# Minibinder variants against an Mce associated membrane protein

Target, an Mce associated membrane protein from Actinomycetes (possibly a single domain): MKLAGQQAQQAAIAYAQVLTSIDSNNVDQNFRQVLDGATGEFKDMYTQSSVQLRQLLIDNKASAHGVVVDSAVASETVNKVVVLVFVDQTVTNMAVPDPRIDRSRIKMTMEKVDGRWLASKVQLL

Starting minibinder, 63 residues: MTRYEAFLAEAKKVPEFGRILAAGDDAGENMEFILRHFARLYGVTDEERDELFRELIEFGREN

In silico complex, binder last:
Amino acid sequence: MKLAGQQAQQAAIAYAQVLTSIDSNNVDQNFRQVLDGATGEFKDMYTQSSVQLRQLLIDNKASAHGVVVDSAVASETVNKVVVLVFVDQTVTNMAVPDPRIDRSRIKMTMEKVDGRWLASKVQLL
Amino acid sequence: MTRYEAFLAEAKKVPEFGRILAAGDDAGENMEFILRHFARLYGVTDEERDELFRELIEFGREN
Repeated sequence: MKLAGQQAQQAAIAYAQVLTSIDSNNVDQNFRQVLDGATGEFKDMYTQSSVQLRQLLIDNKASAHGVVVDSAVASETVNKVVVLVFVDQTVTNMAVPDPRIDRSRIKMTMEKVDGRWLASKVQLL
Repeated sequence: MTRYEAFLAEAKKVPEFGRILAAGDDAGENMEFILRHFARLYGVTDEERDELFRELIEFGREN
């Protein structure tokens, strides 16, 4: 049996890679995957934003691949864990023919909902 | 139209984006992540993103 912090940390790692990876040929599937791992206010905001900005990504043939290079549990309770996640993201689009790696430091609030750890807050550091 | 201008115009169609960013609380931080993420994917440069958000916040306050 793993501690809640370890379970939430593993969920945050998997989710961060989903969140930072997108294929412009499958944006709706990517958005569904992001929303499946989200809850609360973050889910609501991502839903609205994705609807509005969807076509820009398709038209630009944007794609990205995120890899978590490190993570740490910042705080932990039985149903709420804050995880710090460090992501290297490779982005390509029509304007940038050579992919580049961008680094992000992300603070994720994970909440346990019906036995699943879902992201309710996502912040850039 | 530049990528910056196209992204800004599309985001302005939802004045709530700027209003939520302006709040500076948990909702504002969520919105900042989301919009920076989409702007990066679209090709708005790191240098342009701070100005983008300043303009969105001003627009949301006015509308």

The site combines a largely hydrophobic helical surface of the target (F42, M45, Y46, L53, L56, L57) with strands bearing Q89, D102 and K121 to L124. Binder helix 3 spans both regions, while helices 1 and 2 meet the helical side. Structures and binding effects alike are computed by a model, not measured.

Each variant is built on and compared with the reference, the best design so far.

## D26E

Binder D26, in helix 3, forms a salt bridge with target K121. Lengthening it to glutamate is predicted to strengthen binding, and this variant becomes the reference.

E26 still touches K121 but loses the salt bridge and approaches the like charge of target E41, so its own contacts do not explain the gain. Elsewhere, binder H37 moves its hydrogen bond from the target's L19 backbone to Y46.

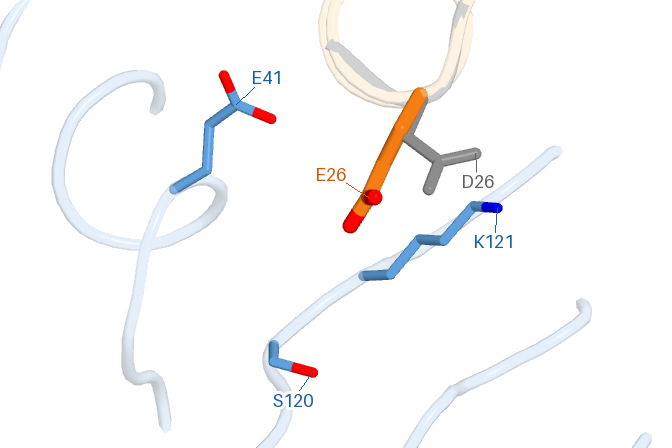
D26E near target E41, S120 and K121, with the old side chain gray, the new one orange and target residues blue. Here and below, any dashes link polar atoms that lie close in one sampled model; the text goes by what most predictions agree on, which may be fewer bonds.

## F7A+A11L+E26M

In binder helix 1, F7 rests on target L53 and L56, and A11 grazes L53. Binder E26 touches target K121. The three substitutions bring a large predicted loss, and the reference stands.

Neither A7 nor L11 holds a steady target contact, while M26 lies against target E41 and K121. Stripping an aromatic ring from two leucines is a plausible cause, although it is not tested separately.

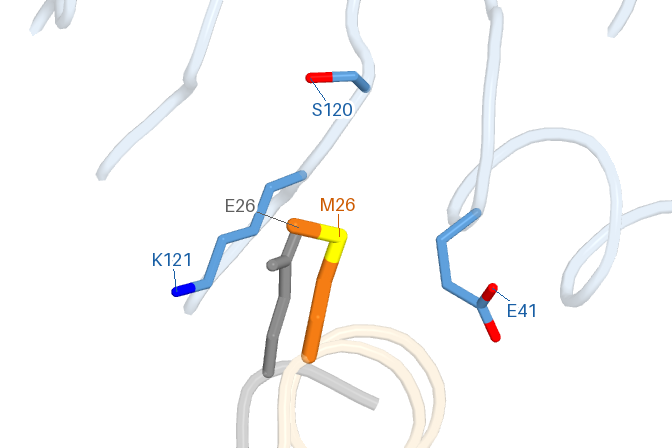
E26M beside target E41, S120 and K121.

## N30Q+R40L+V44L

Binder N30 touches target F42, M45 and K121 and hydrogen-bonds to the V122 backbone. Binder R40 lies on target V91, pairs with D102 and hydrogen-bonds to Q89 and S104. The binder's loop residue V44 has no steady partner. Predicted binding is about the same, so the reference stays.

Q30 keeps the backbone bond and adds a hydrogen bond to target E41, and the L44 backbone bonds to target R100. L40 covers target V91 and D102 without arginine's polar links. Gains and losses may cancel.

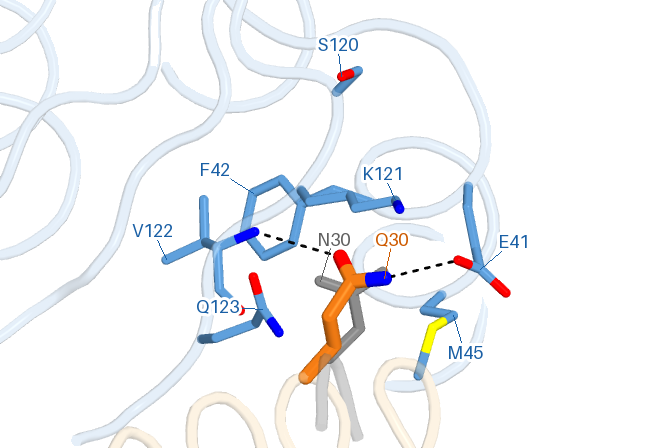
N30Q among target E41, F42, M45, K121 and V122.

## E26D+N30Q+R40L

Binder E26, which touches target K121, returns to aspartate. Binder N30, bonded to the target's V122 backbone, and R40, paired with target D102, change as before. Predicted binding hardly moves, and nothing is carried forward.

D26 restores the K121 salt bridge and bonds to target Q123, but binder E29 loses its own bridge to K121. Binder R36 takes over the pairing with D102. Such swapping of partners may explain the level result.

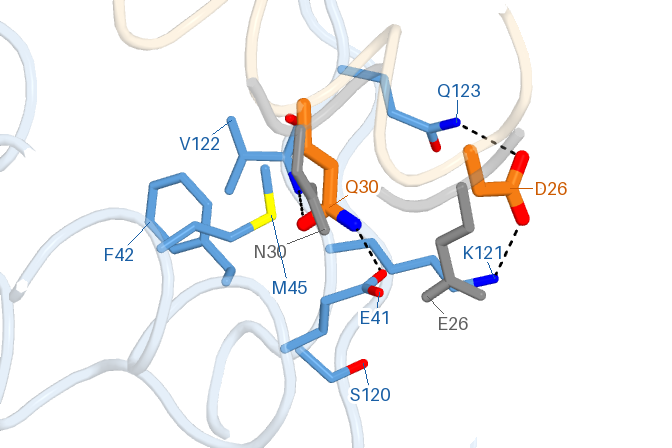
N30Q and E26D with target E41, M45, K121, V122 and Q123.

## N30Q

Binder N30, seated against target F42, M45 and K121, now changes alone. The substitution is predicted to leave binding much as it is, and the reference holds.

The longer amide keeps the bond to the target's V122 backbone and reaches E41 and Q123, but leaves F42. This looks like an even exchange.

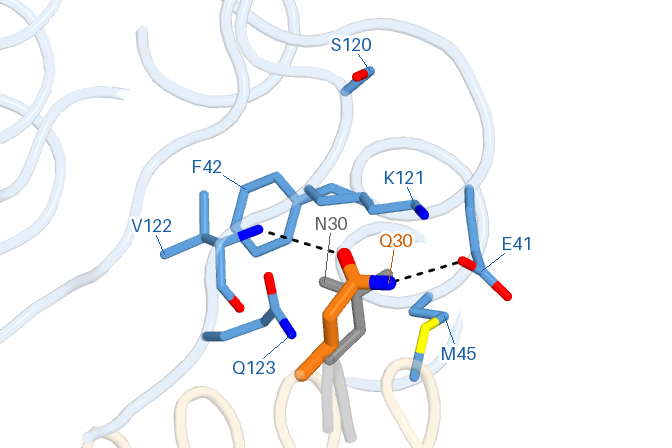
N30Q beside target E41, F42, V122 and Q123.

## N30Q+R40L+Y42V

Binder Y42, at the end of helix 3, leans on target L56 and N60. It changes along with binder N30 and R40, partners of target V122 and D102 respectively. The combination is predicted to boost binding and becomes the reference, retaining E26.

V42 keeps both neighbours and adds target L57. Q30 again bonds to target E41, and L40 covers target V91 and D102. A compact side chain may fit the two leucines better than tyrosine. The other two substitutions gave no predicted gain in earlier combinations, but Y42V is not tested alone, so the result belongs to the set.

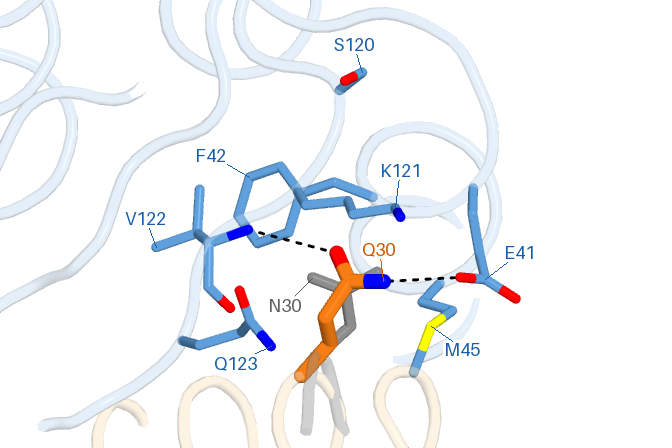
N30Q with target E41, M45, K121 and V122.

## V14H+E26Y+F38M

The binder's loop residue V14 touches target Q48 and Q52, and binder E26 now forms a salt bridge with target K121. Binder F38 sits among target F31, Y46, S49, S50, L53 and L57. This variant is predicted to weaken binding sharply and is dropped.

H14 keeps valine's neighbours, Y26 only brushes target K121 and Q123, and M38 no longer reaches F31 or L57. A less completely filled pocket and the missing salt bridge could both contribute.

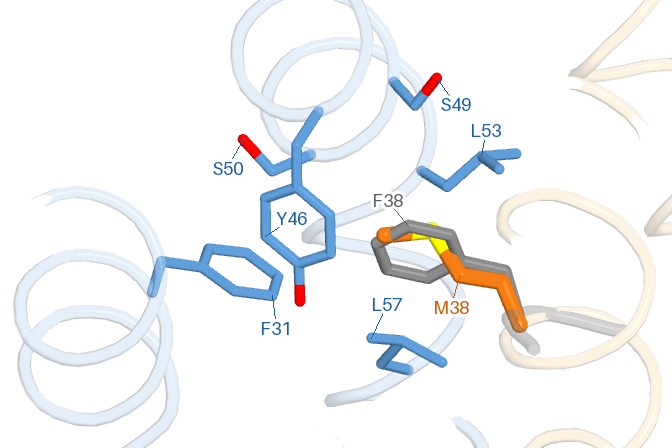
F38M among target F31, Y46, S49, S50, L53 and L57.

## M31F+H37N+L40R

In binder helix 3, M31 touches target M45, H37 hydrogen-bonds to target Y46, and L40 covers target V91 and D102. The result is a predicted loss, leaving the reference in place.

F31 still meets M45, and N37 trades Y46 for target Q89. R40 regains its salt bridge to D102 as binder R36 loses one, so the restored charge may add little. The contacts single out no cause.

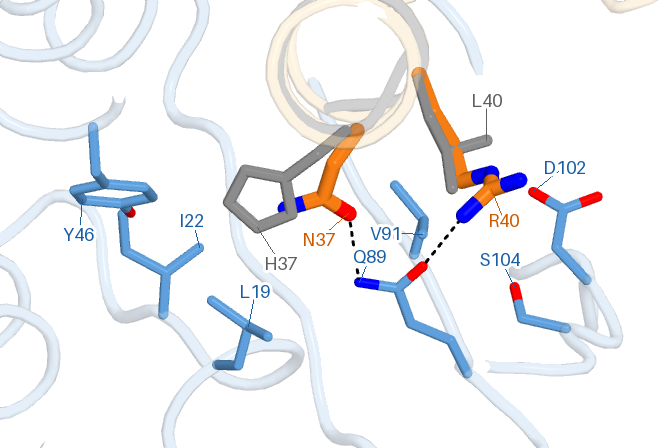
L40R and H37N near target Y46, Q89, V91 and D102.

## E26D+V44L+F53I

Binder E26 pairs with target K121, whereas binder V44 and F53, the latter in helix 4, have no lasting target contact. Together the substitutions give a predicted gain, and all three enter the reference.

D26 keeps the salt bridge and adds a hydrogen bond to target Q123. The L44 backbone bonds to target R100, while I53 stays off the interface. Binder R49 now pairs with target D102, though near the like charge of R100. The loop and helix 4 may settle differently, but no single substitution can be credited.

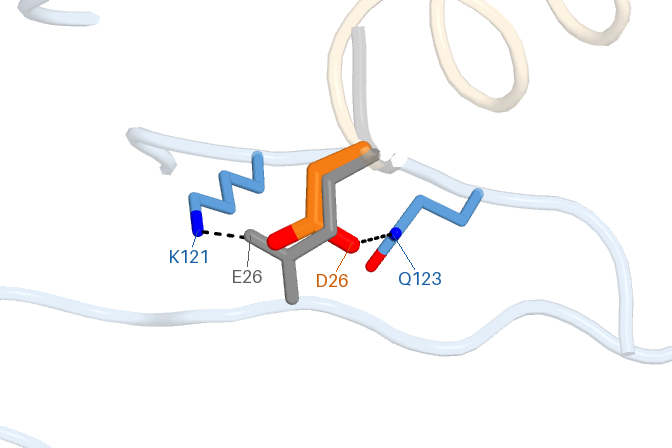
E26D beside target K121 and Q123.

## H37Q

In this reference, binder H37 hydrogen-bonds to the backbone of target L19. Glutamine makes little difference to predicted binding and is not adopted.

Q37 bonds to target Q89 instead, suggesting that one polar link can stand in for the other.

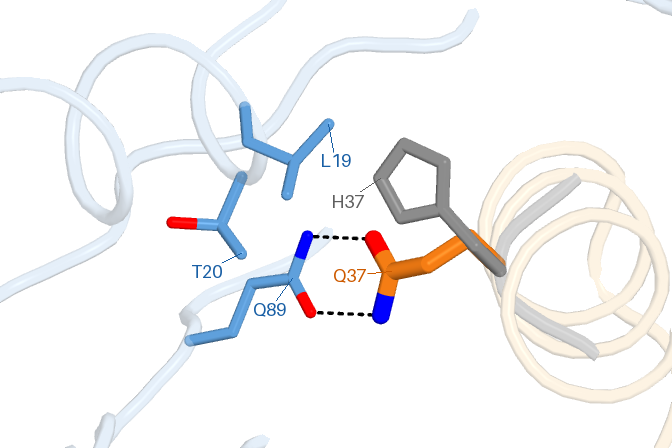
H37Q near target L19, T20 and Q89.

## F38V

Binder F38 contacts target F31, Y46, S50, L53 and L57. Valine is predicted to diminish binding, so phenylalanine stays.

V38 reaches only the two leucines. This pocket probably needs a side chain large enough to span it, which also fits the shorter reach of methionine seen earlier.

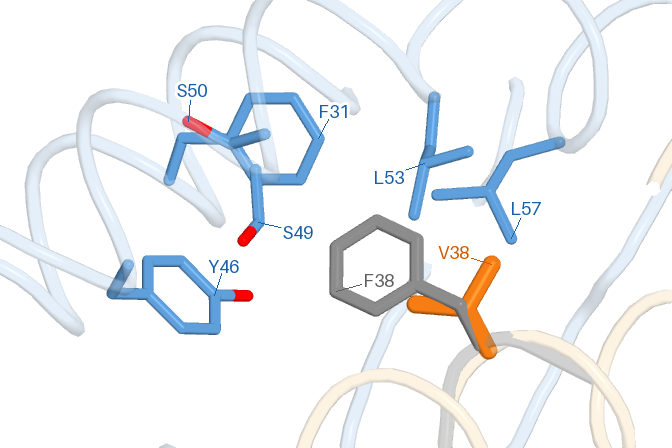
F38V among target F31, Y46, S50, L53 and L57.

## A6I

Binder A6, in helix 1, only grazes target L56. With isoleucine, predicted binding is essentially unchanged, as is the reference.

I6 makes the same marginal contact, so its added bulk apparently goes unused.

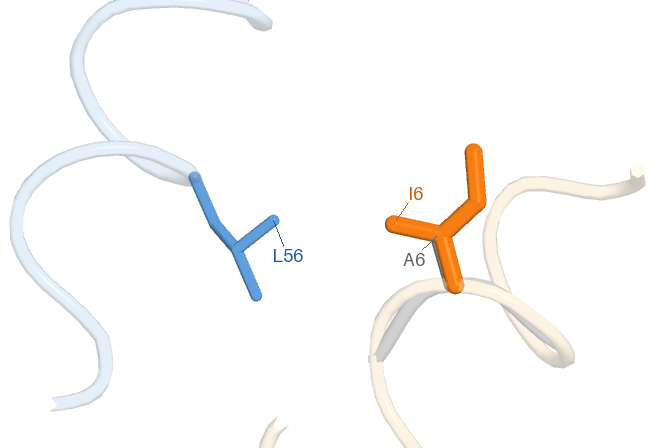
A6I next to target L56.

## H37N+R49K+E51R

Binder H37 bonds to the target's L19 backbone. In binder helix 4, R49 pairs with target D102 near R100, and E51 has no steady partner. No clear gain or loss is predicted, and the variant is set aside.

N37 bonds to target Q89, K49 scarcely reaches D102, and R51 remains off the interface. Relief of repulsion from R100 may offset the lost salt bridge.

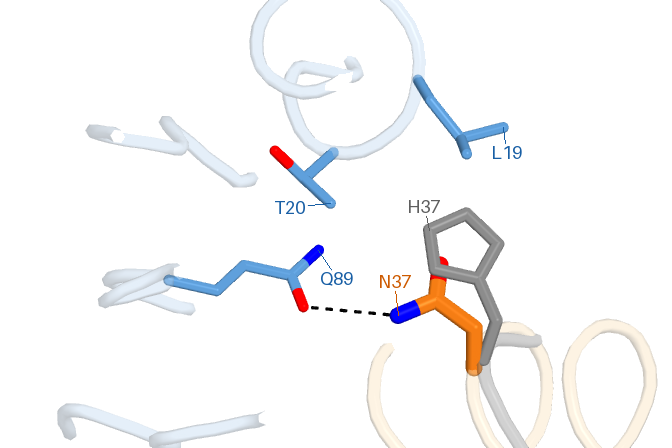
H37N near target L19, T20 and Q89.

## R3N+Q30T+G43N

Binder R3 lies against target N60 and A95, binder Q30 bonds to target E41 and the V122 backbone, and binder G43 skims target N93 and R100. Predicted binding stays level, and the reference is retained.

N3 hydrogen-bonds to N60, while N43 bonds to R100 and touches target V96. T30 gives up E41 but meets target F42 and keeps the V122 backbone bond, which may be why it is tolerated.

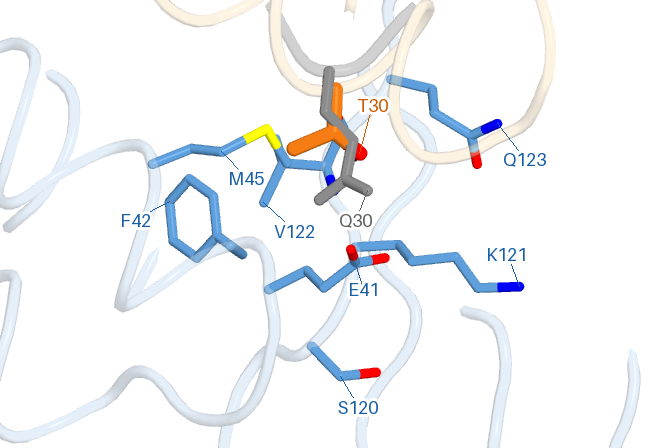
Q30T among target E41, F42, M45 and V122.

## A6E

Binder A6, at the fringe of target L56, becomes glutamate. The predicted effect is negligible, and alanine stays.

E6 also barely reaches L56. With hydrophobic and charged replacements both tolerated, this position seems peripheral.

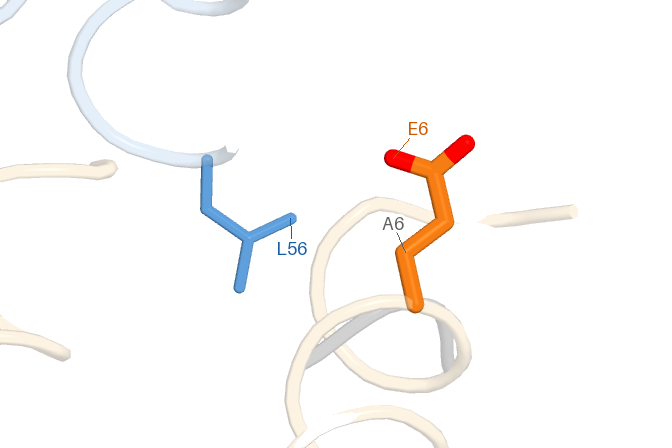
A6E next to target L56.

## F17T+Q30E+H37Y

Binder F17, in helix 2, covers target Q48, S49 and Q52. Binder Q30 bonds to target E41 and the V122 backbone, and binder H37 to the target's L19 backbone. A large loss is predicted, and none of the substitutions is kept.

T17 retains only a glancing contact with Q52. E30 loses both hydrogen bonds and places a negative charge beside E41. Y37 keeps the L19 bond and adds target T20 and Q89. Lost packing at 17 and an acid that cannot donate hydrogen bonds at 30 are likely contributors, though the three effects cannot be separated.

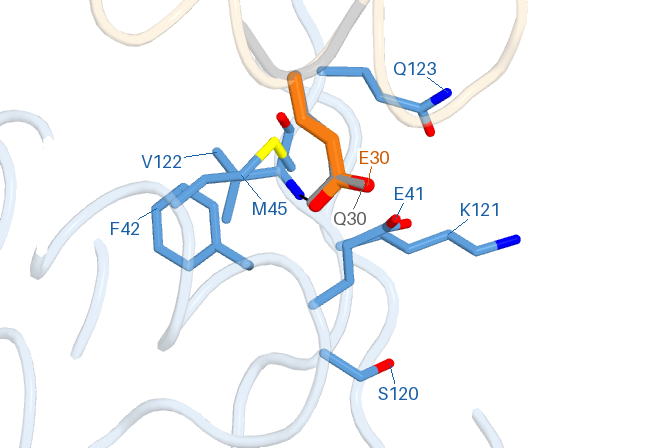
Q30E beside target E41, M45, K121 and V122.

## E10L

Binder E10 hydrogen-bonds to target Q52 through both side chain and backbone, and touches target L56. Leucine is predicted to bind about equally well, so the reference remains.

L10 keeps the backbone bond and gains target L53. Hydrophobic contact may compensate for the missing side-chain bond.

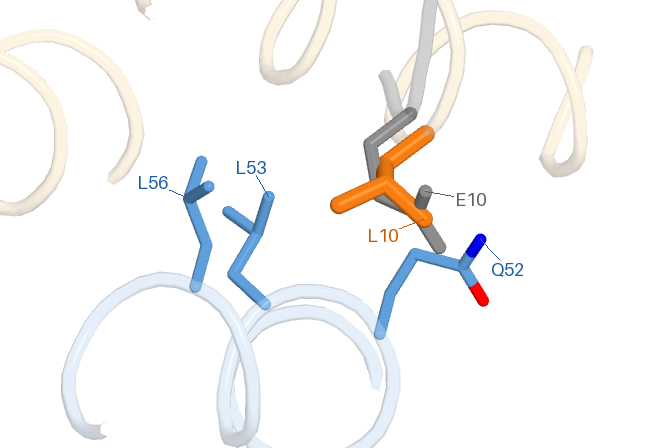
E10L with target Q52, L53 and L56.

## V42T

Binder V42 sits against target L56, L57 and N60. Threonine leaves predicted binding about where it is and is not carried forward.

T42 touches the same three residues. The two side chains share a small branched shape, which may matter more here than polarity.

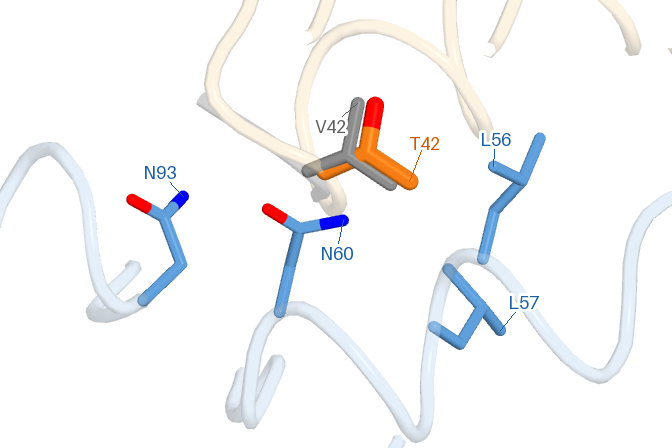
V42T near target L56, L57, N60 and N93.

## Final design: N30Q+R40L+Y42V+V44L+F53I

The best design of the series is the reference set by E26D+V44L+F53I: MTRYEAFLAEAKKVPEFGRILAAGDDAGEQMEFILRHFALLVGLTDEERDELIRELIEFGREN

It is predicted to bind far more strongly than the start, and its interface is modelled with confidence. Binder position 26 ends as the original aspartate.

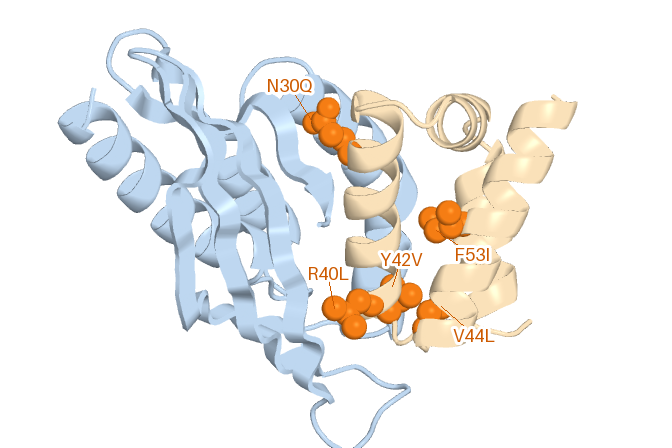
The final complex, with the target pale blue, the binder pale orange and side chains that differ from the start as orange spheres.

## What the predictions favor against this target

The predictions favor a hydrophobic face on binder helix 3, with a large aromatic at 38 reaching target F31, Y46 and L57. Binder F33, I34 and L41 extend that face, though they are never varied. Binder F7, over target L53 and L56, and F17, over target Q48 to Q52, appear worth keeping, on evidence from combined substitutions only.

At binder position 30, a neutral hydrogen-bond donor (asparagine, glutamine or threonine) suits the target's V122 backbone. An acid at 26 suits target K121. Leucine at 40 and a small branched residue at 42 belong to the favored combination, as do L44 and I53. Binder positions 6, 10 and 37 tolerate some variety.

The changes to avoid are shrinking binder F38 and, less certainly, removing the rings at 7 or 17, replacing the acid at 26 with a bulky neutral residue, or putting an acid at 30 beside target E41.